The target is a GNAT-family acetyltransferase from the Terrabacteria group, and the site is a mostly helical patch on its surface. The binder is a helical minibinder of 93 residues.

Target sequence: MRMEIARLYRSRSQEAMDLVWETFLKFEAPEYSEEGILTFHDFIRNERELERLEIFGAEIDGAVVGVLAMRGNHISLFFVEEKIQKQGIGRALWNYFLAQSRTEQITVNASPYAVPVYEKLGFQAVDDEQLTDGIRYTPMTLNR

Starting binder: MFEFLLYIFRNKKFIKKIMVILYRRLRREKESDGSSSREERRRIRRILNKLRERYRRIRRNGGDDEEVYVIYIVLIRIMKRIGVIIKLEDLLQ

Backbone model:
């Protein structure tokens, strides 16, 4: 199995968002409100919002199987395909970003599902769970 | 019950019928405890308005299956929230 990680060209942003959307529906949507689902879908299909992101993709045989999208030092999207989640692809994407970045502080608004995952990466919650535009999240930071 | 609506998600004509039923239900609901009940109805109405805008866009410009599917996902959740049951026969009329 040959995995490649790289920053994706803007022309492939919607391909990456297809993976994000499919994964979101399975694992995140059940904990989102109706407004949250609509807000999330609008975000990933909004080209202007995506232009503000650095999108890193993990590919197997040319198919995107993992996505890490950064807005500066903030994790905007971090999704890995269900069937391969335990194969270290998320960590590989994360390590690839860290090797490129010189930022000392990294932030994320973690879904309830993702909080334990970010804790394993060294993130710590800096506030209680919030609810904004129908999306539940816990603000977390990593200081490196 | 709600799973059979997913089987028909490609048929966008049912969206309008479902929305009409839901808007009627919101108008007929009796206010029982003031501002909190009124606020919930306003929130649901705002969601329905957003879905109506999406539906109109799909009708006008053509939409893909994903856009139709998103509308159905949200409609089903609203139906569960406000206790509306819609039979398949009502949609096939």
């Amino acid at each position: 199995m040959r995995m490649e990680i790289a920053r994706l060209y803007r022309s492939r942003s919607q391909e990456a968002m297809d993976l994000v959307w499919e994964t979101f529906l399975k694992f995140e949507a059940p904990e989102y409100s109706e407004e949250g689902i609509l807000t999330f879908h609008d975000f990933i299909r909004n080209e202007r919002e995506l232009e503000r992101l650095e999108i890193f993709g993990a590919e197997i045989d040319g198919a995107v199987v993992g996505v890490l999208a950064m807005r500066g030092n903030h994790i905007s999207l971090f999704f890995v395909e269900e069937k391969i989640q335990k194969q270290g692809i998320g960590r590989a994407l994360w390590n690839y970003f860290l090797a490129q970045s010189r930022t000392e502080q990294i932030t994320v608004n973690a879904s309830p599902y993702a909080v334990p995952v970010y804790e394993k990466l060294g993130f710590q919650a800096v506030d209680d769970e919030q609810l904004t535009d129908g999306i539940r999240y816990t603000p977390m930071t990593l200081n490196r | 019950m709600f799973e059979f609506l997913l089987y028909i998600f490609r048929n966008k004509k049912f969206i309008k019928k479902i929305m009409v039923i839901l808007y009627r239900r919101l108008r007929r609901e009796k206010e029982s405890d003031g501002s909190s009940s009124r606020e919930e109805r306003r929130r649901i109405r705002r969601i329905l308005n957003k879905l109506r805008e999406r539906y109109r866009r799909i009708r006008r410009n053509g939409g893909d299956d994903e856009e139709v599917y998103v509308i159905y996902i949200v409609l089903i959740r609203i139906m569960k929230r406000i206790g509306v049951i819609i039979k398949l026969e009502d949609l096939l009329q």

At the site, the target offers nonpolar surface through Trp21, Leu25, Ala29, Pro30, Ile37 and Leu38. Alongside lie the acidic Asp18, Glu34, Glu35 and Asp42, as well as His41, Arg45 and a loop carrying Tyr32 and Ser33.

Every structure and binding outcome here comes from prediction, not measurement. Each design makes one edit to the best binder so far, called the incumbent, and is compared with it.

## Design 1: R54Y

Problem: What happens when R54Y puts an aromatic ring in place of an arginine on binder helix 3?

Solution: Predicted affinity decreases sharply. Arg54 forms a salt bridge with target Asp42, hydrogen-bonds to His41 and the Leu38 backbone, and rests against Leu38. Tyrosine still touches Leu38 and hydrogen-bonds to Asp42, but the loss of the charge pair and the original hydrogen bonds probably outweighs this.

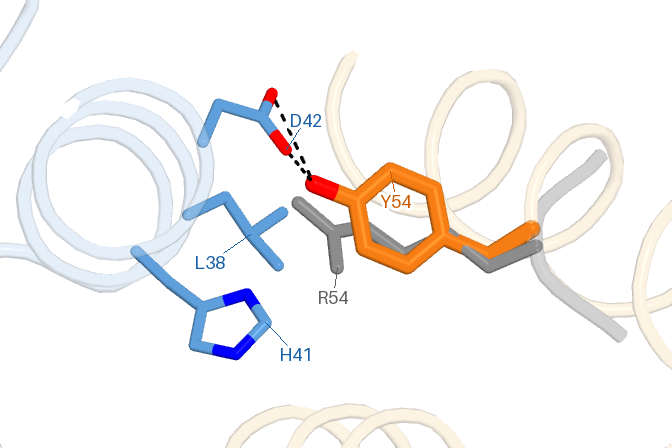
R54Y with target Leu38, His41 and Asp42, showing the old side chain in gray, the new in orange and target residues in blue. Only one of the repeated predictions is pictured each time, with dashes for its possible hydrogen bonds; the text counts only contacts that most of the models share.

## Design 2: E29A

Problem: E29A removes a negative charge from binder helix 2. How does the design fare?

Solution: It outperforms the incumbent in silico, so E29A is carried forward. Neither glutamate nor alanine here has a lasting contact with the target, so the contacts do not explain the gain.

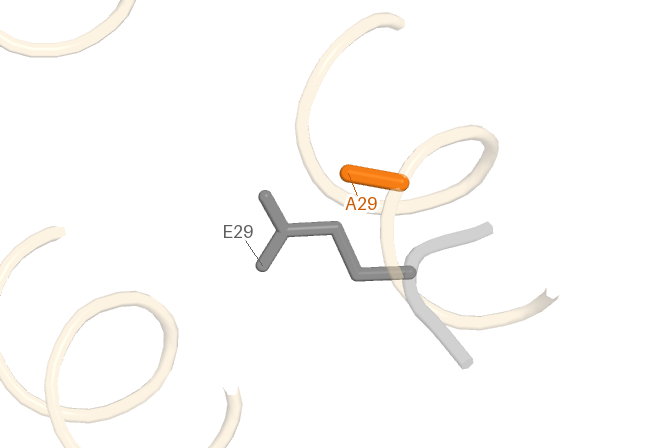
E29A, with no target residue near enough to draw.

## Design 3: E66A

Problem: What follows when E66A trims a glutamate on binder helix 4 to alanine?

Solution: Computed binding goes down steeply. Glu66 lies against target Trp21 and His41, hydrogen-bonds to His41 and pairs with Arg45. With alanine, the binder cannot be placed reliably, suggesting that these interactions are worth more than relief from the nearby like charge of target Asp18.

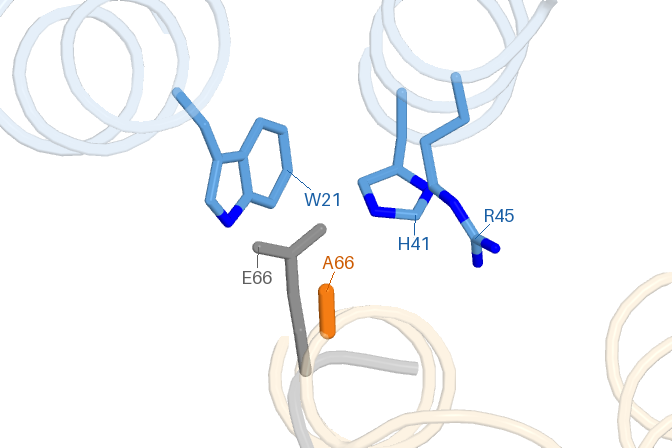
E66A beside target Trp21, His41 and Arg45.

## Design 4: I78T

Problem: I78T makes a helix 4 side chain smaller and more polar. What is the effect?

Solution: The edit is predicted to destabilize the complex greatly. Binder Ile78 has no persistent target contact, yet the threonine variant has no dependable binding mode. Isoleucine may support the binder's own fold, since threonine is less hydrophobic and less favorable in helices.

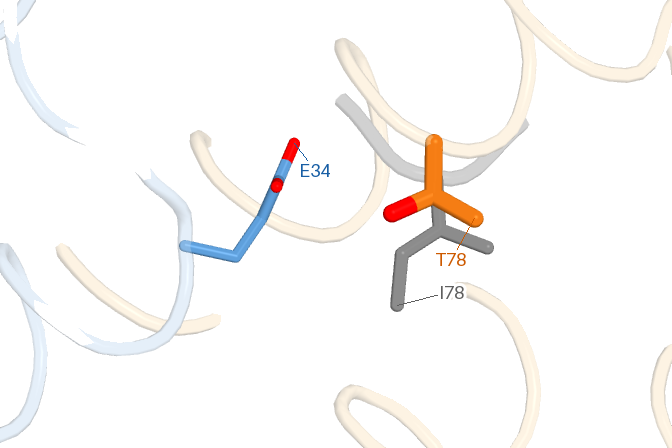
I78T near target Glu34, with the variant laid onto the earlier design's pose.

## Design 5: R77Y

Problem: How does R77Y, exchanging arginine for tyrosine on helix 4, compare with the incumbent?

Solution: It underperforms by a wide margin in silico. Binder Arg77 hydrogen-bonds to the backbone of target Ala29 and Tyr32, lies along Glu34 and Ile37, and forms a salt bridge with Glu34. A rigid, neutral ring probably cannot reproduce that network, and the variant's placement is uncertain.

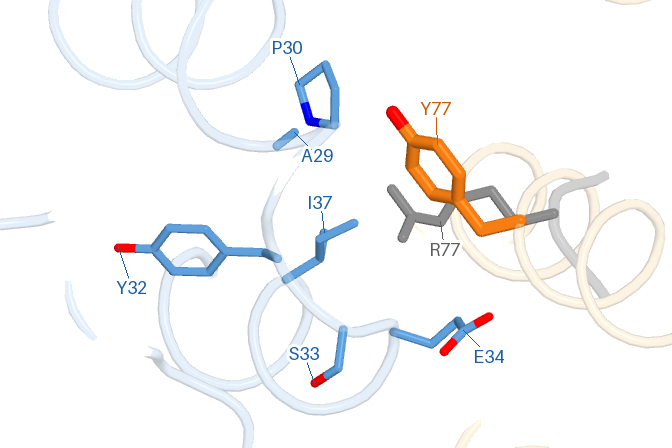
R77Y among target Ala29, Pro30, Tyr32, Ser33, Glu34 and Ile37.

## Design 6: R77T

Problem: What does a small polar residue do at the same position, in R77T?

Solution: Predicted affinity again decreases greatly, and no clear docking arrangement emerges. Threonine can donate a hydrogen bond, but it is likely too short to reach the target backbone as arginine does, and it has no charge to offer target Glu34.

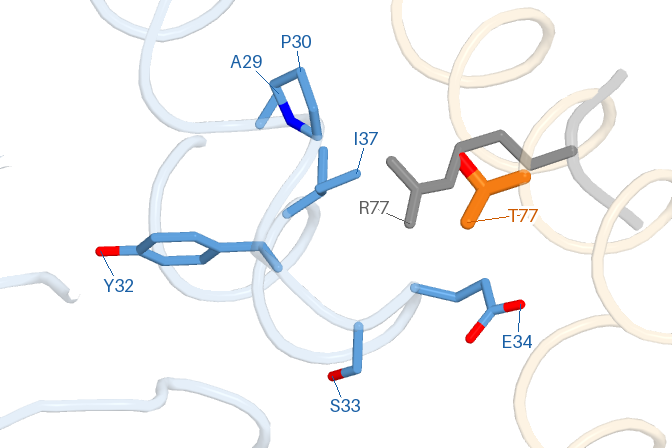
R77T with target Ala29, Pro30, Tyr32, Ser33, Glu34 and Ile37.

## Design 7: R77P

Problem: R77P places proline there. What results?

Solution: Proline is predicted to diminish binding severely, leaving the complex poorly defined. It may distort helix 4, but the simplest reading of all three replacements is that each lacks arginine's long, charged hydrogen-bond donor.

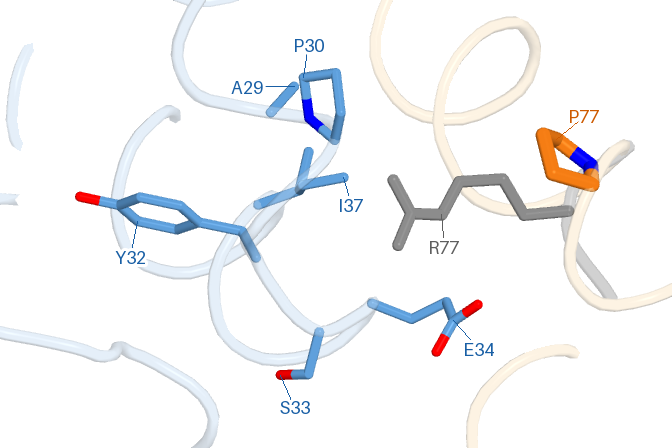
R77P laid onto the earlier design's pose, with target Ala29, Pro30, Tyr32, Ser33, Glu34 and Ile37.

## Design 8: V74L

Problem: What comes of enlarging a nonpolar side chain on helix 4 with V74L?

Solution: Computed binding goes down. Binder Val74 sits against target Glu34 and Leu38, and leucine also reaches Ile37. Elsewhere, however, binder Arg43 stops packing against target Glu35, and binder Arg54 loses its hydrogen bond to the Leu38 backbone. The added bulk may nudge helix 3 out of position.

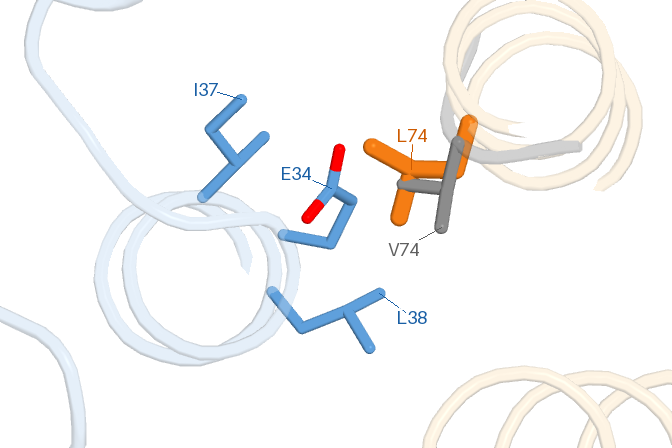
V74L beside target Glu34, Ile37 and Leu38.

## Design 9: V74N

Problem: V74N gives that position a polar amide. How does the complex respond?

Solution: It is predicted to be strongly destabilized, with no trustworthy binder orientation. Burying an amide against target Leu38 probably sheds water without compensation. Together with the leucine result, this points to a compact, nonpolar residue here.

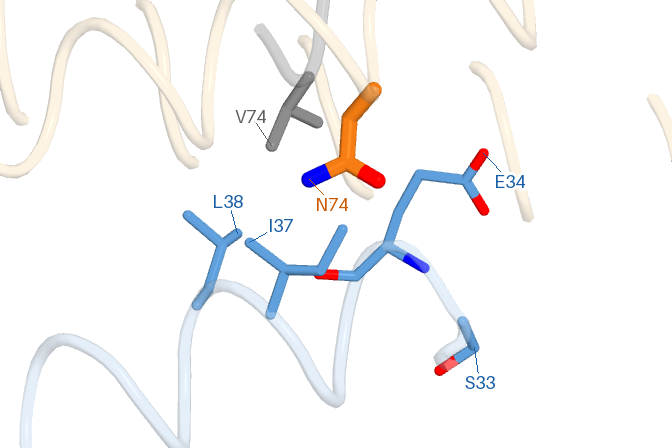
V74N laid onto the earlier design's pose, with target Ser33, Glu34, Ile37 and Leu38.

## Design 10: L51F

Problem: What happens when L51F swaps leucine for phenylalanine on helix 3?

Solution: Predicted affinity decreases markedly. Binder Leu51 nestles against target Leu38, whereas the phenylalanine variant finds no convincing fit. Both residues are hydrophobic, so the ring's size or flat shape is the likely difficulty.

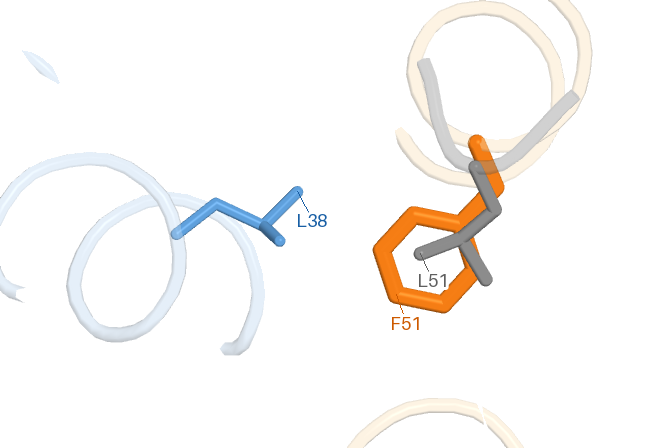
L51F next to target Leu38.

## Design 11: I47V

Problem: I47V shortens a helix 3 side chain by one carbon. What changes?

Solution: Computed binding goes far down. Binder Ile47 leans on target Glu34 and Glu35, while valine maintains contact with neither. Binder Arg43 also loses its packing and salt bridge with Glu35, and binder Arg77 its salt bridge with Glu34, although binder Ile78 now meets Glu34. Isoleucine may hold the spacing that these charge pairs need.

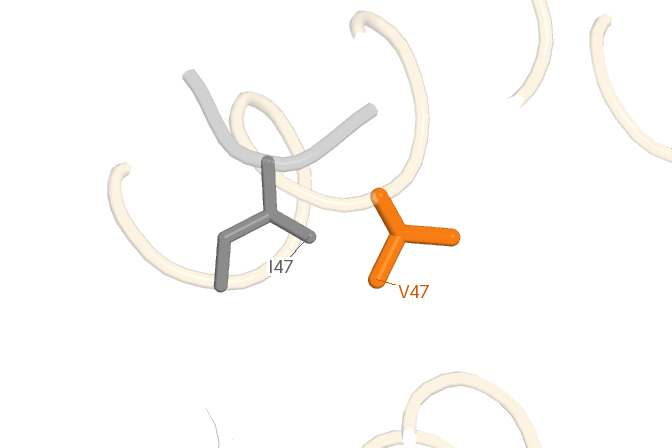
I47V, with the old binder laid onto the new pose and no target residue near enough to draw.

## Design 12: E40D

Problem: How does E40D, which shortens an acidic residue on helix 3, perform?

Solution: The design underperforms the incumbent in silico. Neither Glu40 nor Asp40 of the binder consistently touches the target, leaving the decline unexplained by contacts.

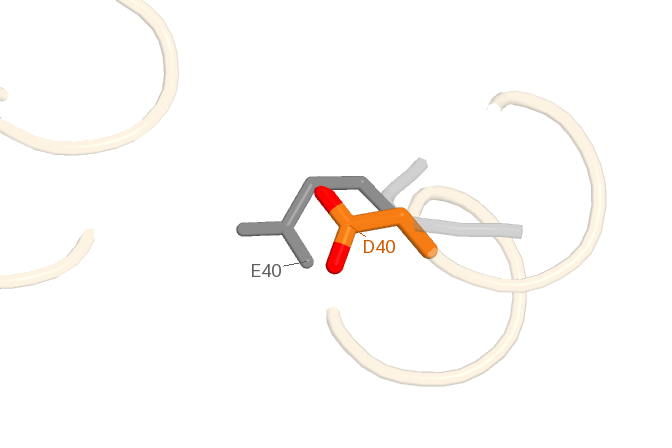
E40D, with no target residue close enough to show.

## Design 13: E66D

Problem: E66D shortens an acidic residue on helix 4. What is the outcome?

Solution: The edit is predicted to diminish binding greatly. Aspartate keeps the interactions with target His41 and Arg45 but no longer reaches Trp21. Meanwhile, target Glu34 loses its salt bridge with binder Arg43 and gains packing from binder Arg81. Considered with E66A, this suggests that glutamate's length matters and charge alone is insufficient.

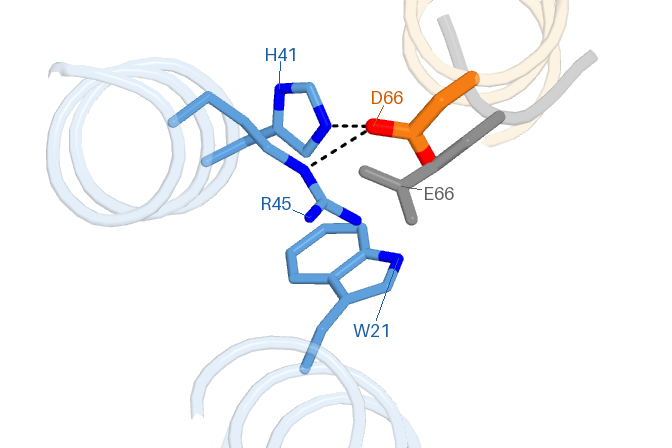
E66D with target Trp21, His41 and Arg45.

## Design 14: Y69E

Problem: What follows when Y69E replaces a helix 4 tyrosine with glutamate?

Solution: Predicted affinity is essentially unchanged, and the incumbent stays. Binder Tyr69 only grazes target Leu25, and glutamate makes no sustained contact, so there was probably little to lose.

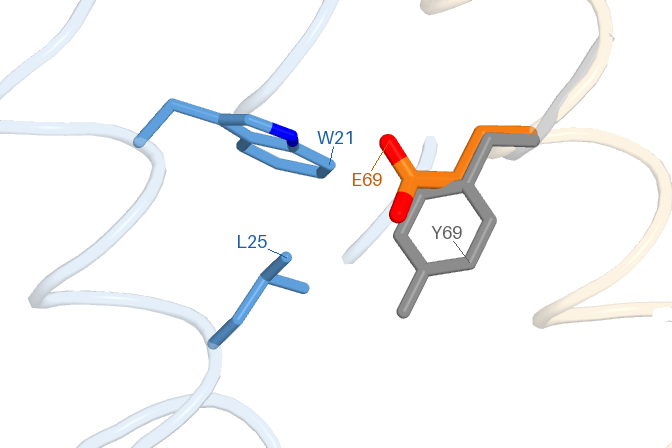
Y69E near target Trp21 and Leu25.

## Design 15: I73Y

Problem: I73Y introduces an aromatic ring on helix 4. How does the design fare?

Solution: The edit is predicted to boost binding and joins E29A in the incumbent. Binder Ile73 touches only target Leu25, whereas tyrosine spans Leu25, Ala29 and Ile37. Covering more of this nonpolar patch plausibly accounts for the gain.

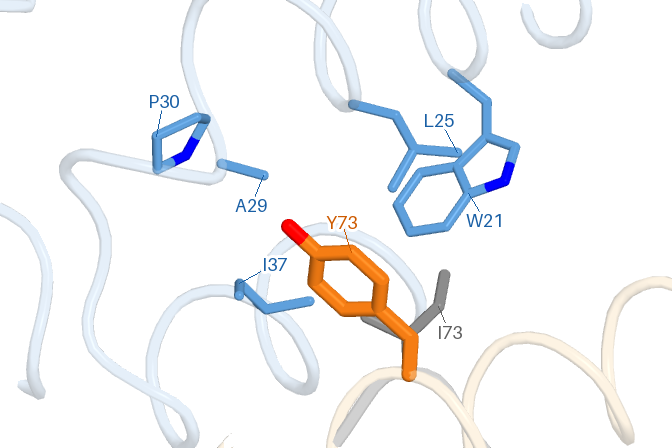
I73Y among target Trp21, Leu25, Ala29, Pro30 and Ile37.

## Design 16: I78T

Problem: What does I78T do with Tyr73 now on the same binder helix?

Solution: Computed binding goes down sharply again, and the binder's position cannot be established. Ile78 merely brushes target Glu34, so an indirect structural role remains the likelier explanation.

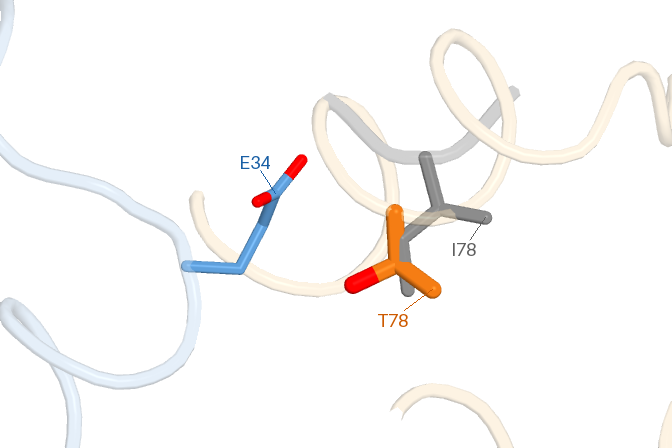
I78T beside target Glu34.

## What this target wants

The best design is E29A/I73Y, which far outperforms the starting binder in silico and has a confidently predicted interface.

Final binder: MFEFLLYIFRNKKFIKKIMVILYRRLRRAKESDGSSSREERRRIRRILNKLRERYRRIRRNGGDDEEVYVIYYVLIRIMKRIGVIIKLEDLLQ

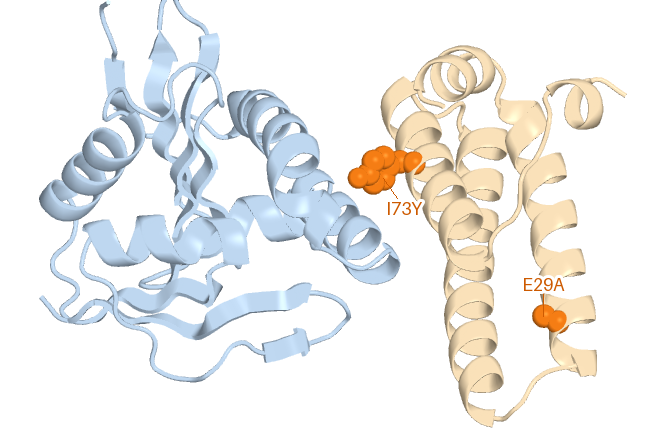
The whole final complex, with the target in pale blue, the binder in pale orange and the E29A/I73Y side chains as orange spheres.

The predictions favor an interface carried by binder helices 3 and 4, with long charged side chains around closely fitted nonpolar ones. Arg54 and Arg77 pair with target Asp42 and Glu34, respectively, and hydrogen-bond to the target backbone. Binder Glu66 has the reach to engage target Trp21 as well as His41 and Arg45. Binder Arg43 and Arg81 add salt bridges and Val70 adds packing, though no edit tests them.

For packing, the predictions favor isoleucine at binder position 47, leucine at 51 and valine at 74, set against target Glu34, Glu35 and Leu38. Position 73 benefits from a broader tyrosine, while position 69 tolerates glutamate in the Ile73 background. Binder Ala29, Glu40 and Ile78 are preferred over the alternatives tried despite little or no target contact.

The changes to avoid, according to the predictions, are replacing Arg54 or Arg77, shortening Ile47 or Glu66, enlarging Leu51 or Val74, and making position 74 or 78 polar.